Biochemist: The target is a nucleotidyltransferase family protein from Dyadobacter: MEFDNLGNLSPYTVIKTDWMTFEANFVHRFPQSITRKNLFGEFSDYLISLKNILGNDFFQWVDGSFVTNKLNPNDIDLVTFVDWEIYAANESKIDSLRDFRNNTDARIDGYFVPVYSENHKKHVLYQADNLQWLYQFSRSRTDRKKGFIQLNH

The starting design is a 63-residue minibinder: MSKEDKQILIIFIHLFAYVESALKEREKTGKYSSEDIKELRKEFIEHFKKRFKQYKRYAKKRQ

This is the structural model for those sequences.
Amino acid sequence: MEFDNLGNLSPYTVIKTDWMTFEANFVHRFPQSITRKNLFGEFSDYLISLKNILGNDFFQWVDGSFVTNKLNPNDIDLVTFVDWEIYAANESKIDSLRDFRNNTDARIDGYFVPVYSENHKKHVLYQADNLQWLYQFSRSRTDRKKGFIQLNH
Amino acid sequence: MSKEDKQILIIFIHLFAYVESALKEREKTGKYSSEDIKELRKEFIEHFKKRFKQYKRYAKKRQ
Repeated sequence: MEFDNLGNLSPYTVIKTDWMTFEANFVHRFPQSITRKNLFGEFSDYLISLKNILGNDFFQWVDGSFVTNKLNPNDIDLVTFVDWEIYAANESKIDSLRDFRNNTDARIDGYFVPVYSENHKKHVLYQADNLQWLYQFSRSRTDRKKGFIQLNH
Repeated sequence: MSKEDKQILIIFIHLFAYVESALKEREKTGKYSSEDIKELRKEFIEHFKKRFKQYKRYAKKRQ
């Protein structure tokens, strides 16, 4: 993966990667950054909390300035895609985590999408959520195409 | 109407058209009852209404 002349990720698609490759490209590649190491530490801590609630069977989309060449991004934007049964079983804990972060100046900004398999009657609700976040994560505020990250854990 | 409001409205129109097309196809195949389709349409509208603030918040946050 590379940054284009505007500092956005290329190719302009969902770029699937792992945790180690993500750290290498967005933390280690920026040795002069004063924010990225601490943000990544906060993301790591958030991920531990999230795995305690959801287990390990989820994936995430990562967007925002952290996944650009900006030297000092101030936050990380996430969408967590998790099986609808796991989401429903833990909805109160997910809501509490989201409400706490919304009411503080938290630097990890997370949204959640329940995933319905293709054979489930509610699959269309997942498709709509997926398309909405795909649209927002694929375009900059100035309506330029950009890539973004998918993390499989 | 703000630029962000216009963007979210356009997204909703496309999402609604997509959902309606998908629901019509599922009803046509007979896999889902007409009552299932009515409930799913209602759930989509409520789902979008609940998420509207967060979609708009993210659209504004993108600088």

How does it sit?

Structural biologist: Two binder helices lie against the target's helix spanning Val124 to Phe137. The second also reaches the target's Tyr111 and an acidic patch of Asp63, Asp75, Asp77 and Asp109. All structures and binding effects here are model predictions, so experiments might show something different.

Biochemist: What do the binder mutations D36E, E43H and R62M do together?

Structural biologist: Predicted binding is weaker. In helix 2, His43 loses glutamate's salt bridge to target Lys122, and Met62 cannot supply arginine's hydrogen bonds to the backbone of target Gln136 and Arg139. Either could matter. Position 36 makes no lasting contact.

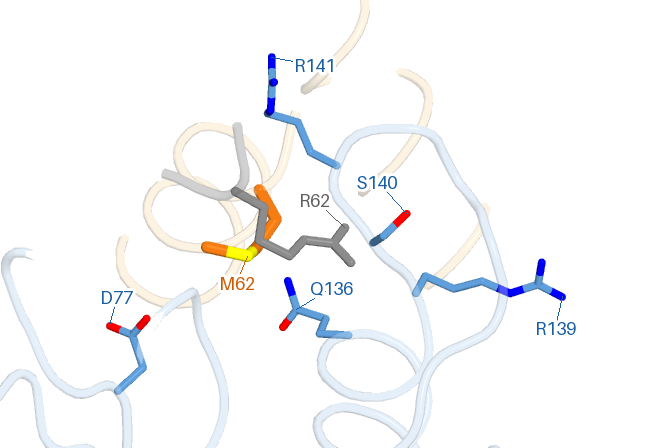
R62M near target Gln136 and Arg139, with the old side chain gray, the new orange and target residues blue. Throughout, dashed lines are the polar contacts of just the one model drawn; the text follows the consensus of the predictions, so the two can differ.

Biochemist: And R26E with R62F?

Structural biologist: That ranks worse than the start. Phe62 rests against target Arg141 but lacks arginine's hydrogen bonds. In helix 1, position 26 goes from grazing the target to no stable contact, so I suspect 62 more.

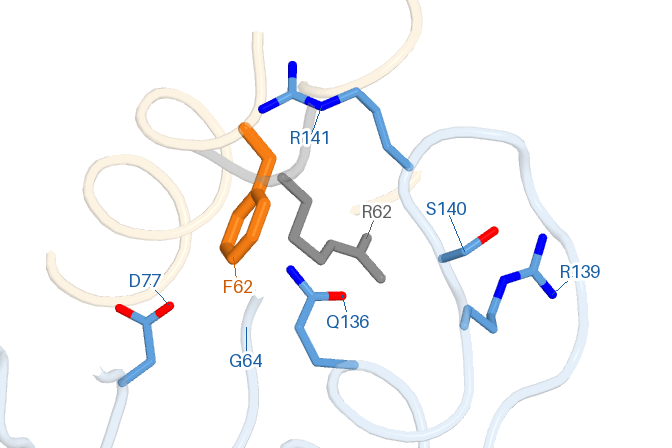
R62F near target Gln136, Arg139 and Arg141.

Biochemist: What about R51K alone?

Structural biologist: The ranking is essentially unchanged. Arg51 in helix 2 only brushes the target, while lysine hydrogen-bonds to the backbone of target Phe112 without evident benefit. The start remains the running best.

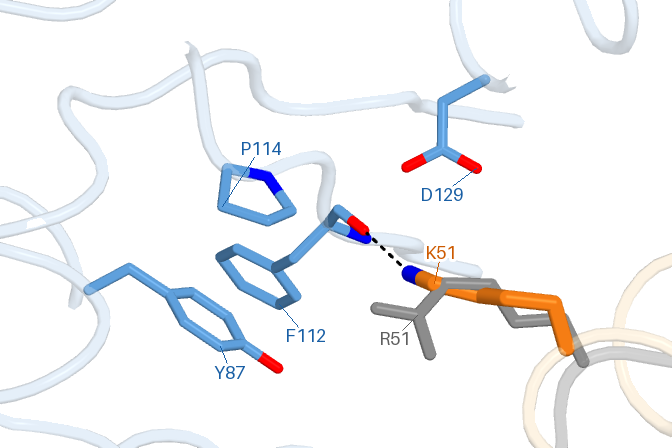
R51K near target Phe112 and Asp129.

Biochemist: How do I8Y and Y18K fare in helix 1?

Structural biologist: They give a predicted loss. Tyr8 gains packing and a hydrogen bond with target Gln136. But Tyr18 lies against target Gln127 and Leu131, hydrogen-bonding to the former, whereas lysine only skims Leu131. Losing that ring plausibly outweighs the new contact.

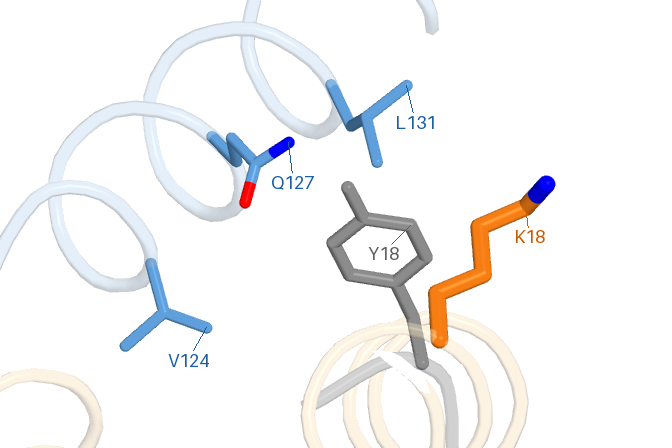
Y18K near target Gln127 and Leu131.

Biochemist: Take R26S, E43K and R57K.

Structural biologist: The calculation disfavors them. None holds a contact. Lys43 puts a positive charge where glutamate pairs with target Lys122, and Lys57 in helix 2 loses arginine's salt bridge to target Asp109 and hydrogen bond to Tyr111. Their effects can't be separated.

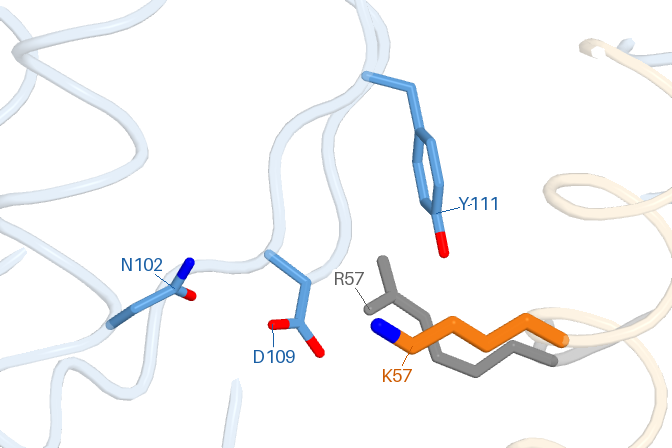
R57K near target Asp109 and Tyr111.

Biochemist: What happens with Y55R?

Structural biologist: Predicted affinity is lower. Tyr55 in helix 2 packs against target Gln132 and Trp133 and hydrogen-bonds to Asp129. Arginine bonds to target Gln136 but gives up Trp133 and Asp129, and the binder's Arg57 loses its partners too.

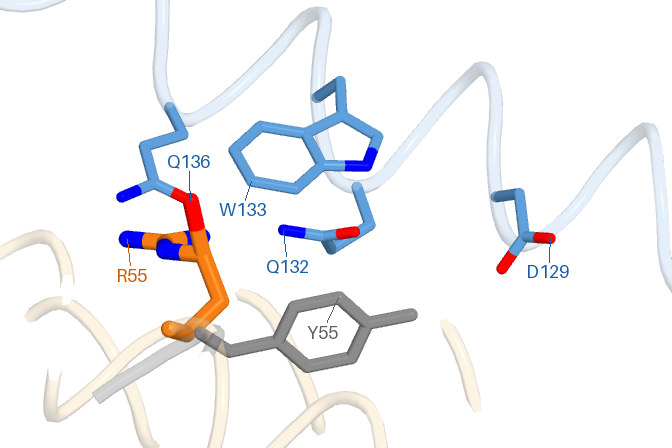
Y55R near target Asp129, Trp133 and Gln136.

Biochemist: And Y55H?

Structural biologist: This is a predicted gain, and becomes the running best. Histidine also loses target Asp129 and bonds to Gln136, but keeps the Trp133 packing. A compact, polar ring seems to suit this mix of aromatic and amide neighbors. Elsewhere, binder Lys3 gains a salt bridge to target Asp143.

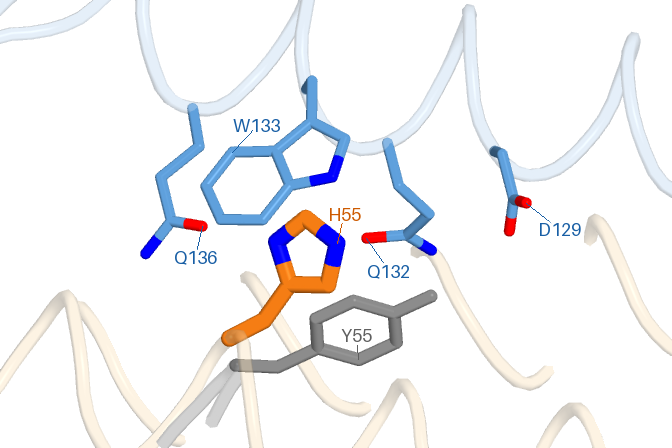
Y55H near target Gln132, Trp133 and Gln136.

Biochemist: On that background, what do I8L, D36E and R57H do?

Structural biologist: The variant ranks better, so all three carry forward. Leu8 packs against target Gln136, which isoleucine only grazes. Arg57 has little contact in this background, whereas His57 hydrogen-bonds to target Tyr111. Glu36 stays off the interface. Either new contact could explain the gain.

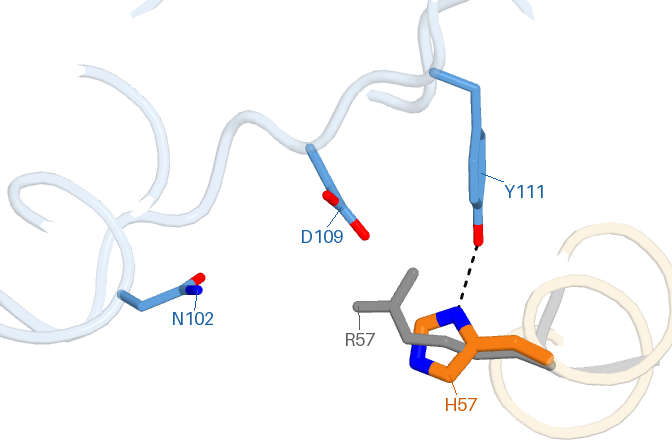
R57H near target Asp109 and Tyr111.

Biochemist: How about F12H with R26Y?

Structural biologist: Predicted binding is stronger, and both join the running best. Tyr26 lies against target Lys121 and hydrogen-bonds to its backbone, where arginine hardly makes contact. An aromatic ring suits lysine's hydrocarbon stem. In helix 1, His12 just brushes target Gln132, like phenylalanine, so 26 is the likelier contributor, though it isn't isolated.

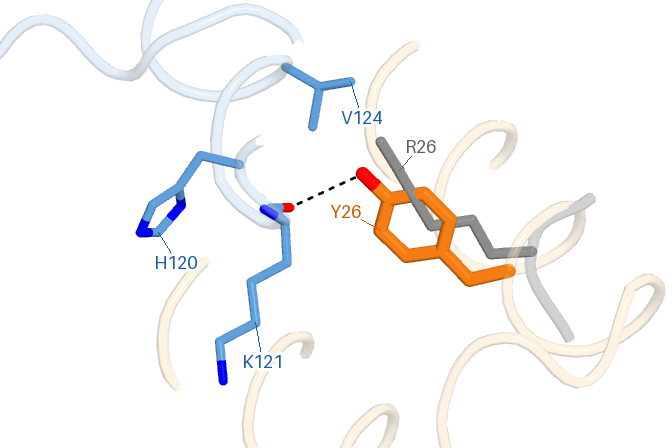
R26Y near target Lys121 and Val124.

Biochemist: What comes of K3N, L15K and Y18N?

Structural biologist: A large predicted loss. All three are in helix 1. Leu15 packs against target Ala128, Leu131 and Gln132; lysine bonds to Gln132 but drops Leu131 and brings charge to a greasy patch. Asn18 loses the bond to target Gln127, and Asn3 trades the Asp143 salt bridge for a hydrogen bond. The damage may be shared.

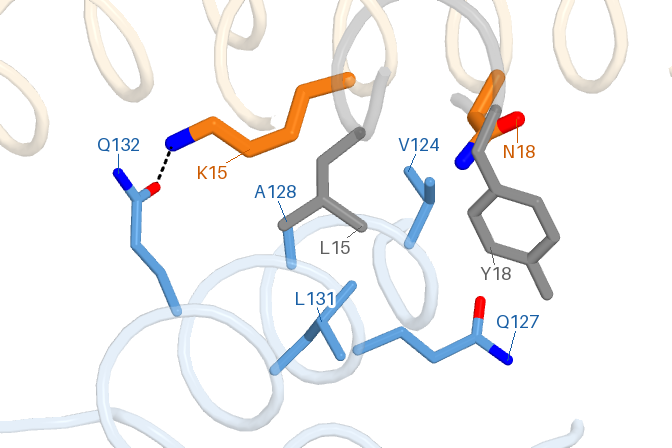
L15K and Y18N near target Gln127, Ala128, Leu131 and Gln132.

Biochemist: And Y32W with R62Q?

Structural biologist: The pair is disfavored by the calculation. In the binder's loop, either ring packs against target Lys121. Arg62 by now forms a salt bridge with target Asp63 besides its backbone bonds, and glutamine replaces all that with a hydrogen bond to Asp77. That looks the likelier cost.

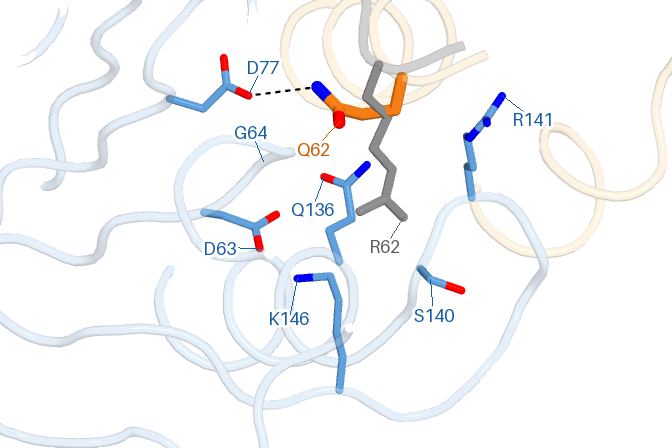
R62Q near target Asp63, Asp77 and Gln136.

Biochemist: What about L15V and K61I?

Structural biologist: Predicted affinity drops. Val15 keeps leucine's packing partners, but Ile61 in helix 2 forfeits lysine's salt bridges to target Asp75 and Asp77. A hydrocarbon is a poor match for those acids, although the smaller valine may also contribute.

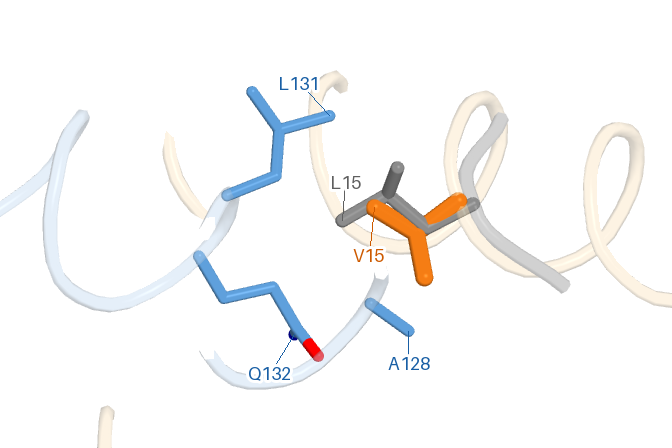
L15V near target Ala128, Leu131 and Gln132.

Biochemist: And L15Q with K61R?

Structural biologist: This ranks below the running best. Arg61 preserves both salt bridges, while Gln15 bonds to target Gln132 and loses Leu131. That points toward losing a hydrophobic side chain at 15, without proving it.

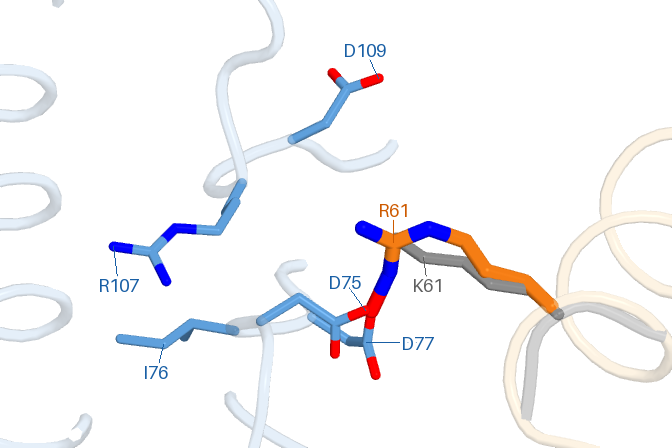
K61R near target Asp75 and Asp77.

Biochemist: How do D5E, Q54E and Y58F compare?

Structural biologist: They come out about level and aren't kept. Position 5 in helix 1 stays off the target, and Glu54 in helix 2 still packs against target Tyr111. Phe58 loses hydrogen bonds to target Asp63 and Gly64 but retains packing with Asp77, Tyr111, Trp133, Gln136 and Phe137. The ring apparently matters more than its hydroxyl.

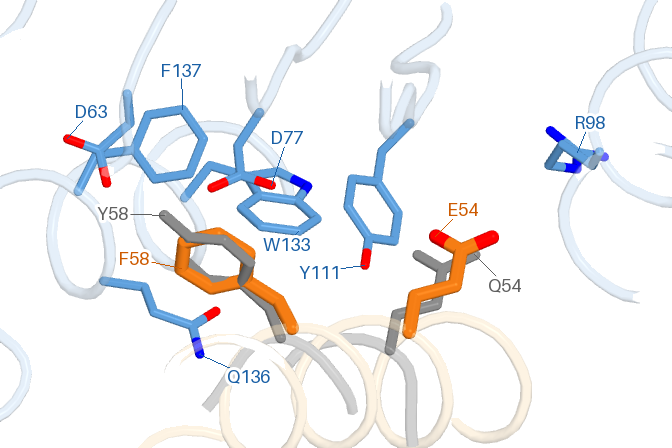
Y58F and Q54E near target Asp63, Tyr111, Trp133 and Phe137.

Biochemist: What does the reversion H55Y do?

Structural biologist: Predicted binding weakens. Tyrosine regains target Asp129 but loses histidine's side-chain hydrogen bonds to Gln132 and Gln136. Binder Lys3 and Glu4 also let go of target Asp143 and Gln136. Histidine is thus preferred in both backgrounds.

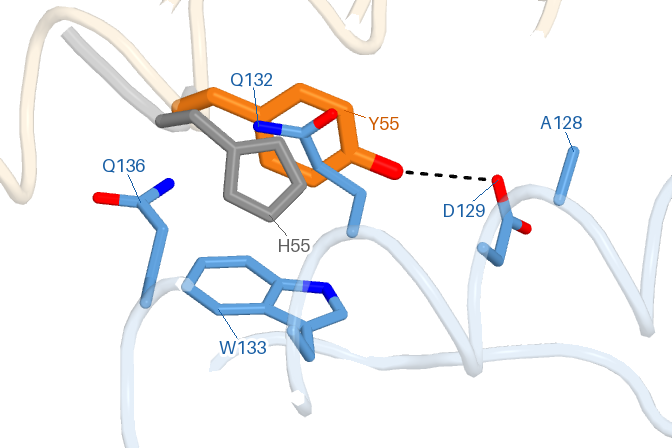
H55Y near target Asp129, Gln132 and Gln136.

Biochemist: And Y26W?

Structural biologist: There is no clear predicted change, so tyrosine stays. Tryptophan packs against target Lys121 without the backbone hydrogen bond, suggesting that ring contact is enough.

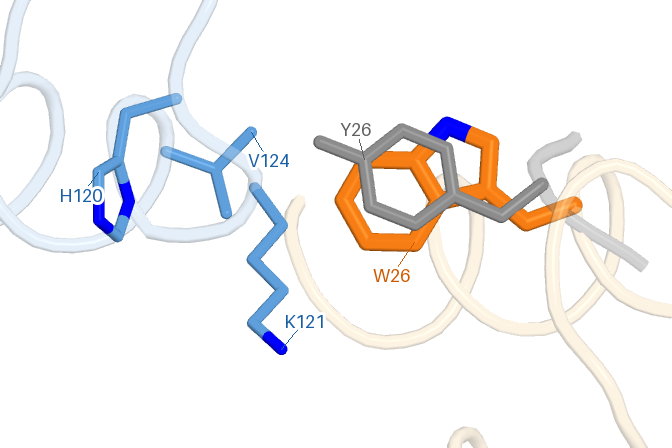
Y26W near target His120, Lys121 and Val124.

Biochemist: Which design is best overall?

Structural biologist: The one carrying I8L, F12H, R26Y, D36E, Y55H and R57H. It ranks far better than the start, with a confidently predicted interface: MSKEDKQLLIIHIHLFAYVESALKEYEKTGKYSSEEIKELRKEFIEHFKKRFKQHKHYAKKRQ

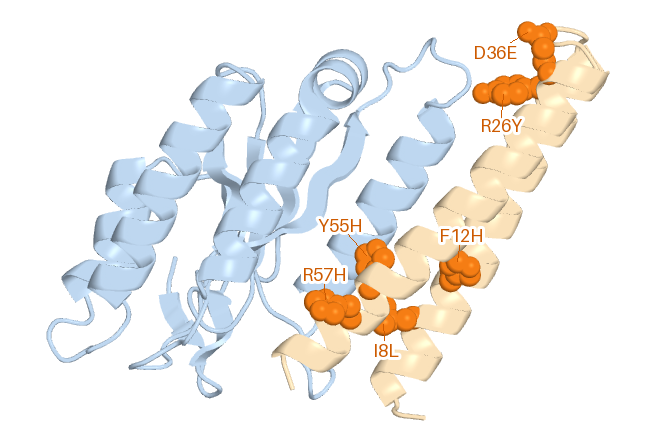
The final complex, with the target pale blue, the binder pale orange and side chains that differ from the start as orange spheres.

Biochemist: So what does this target want from a binder?

Structural biologist: The predictions favor histidine over tyrosine or arginine at binder position 55, against target Gln132, Trp133 and Gln136. That is the clearest lesson, since the others mostly rest on combined mutations.

They also favor leucine at 15 on the target's Ala128 and Leu131, tyrosine at 18 beside Gln127, and aromatic rings at 26 against Lys121 and at 58 among Tyr111, Trp133 and Phe137. Leu8 and His57 add contacts with target Gln136 and Tyr111. Charges should complement the target: binder Glu43 for Lys122, Lys61 for Asp75 and Asp77, and Arg62 for Asp63 and the nearby backbone.

The calculations argue against polar residues at 15, giving up the ring at 18, and removing the charges at 43, 61 or 62. An added hydrogen bond does not reliably improve predicted binding, especially when it costs packing.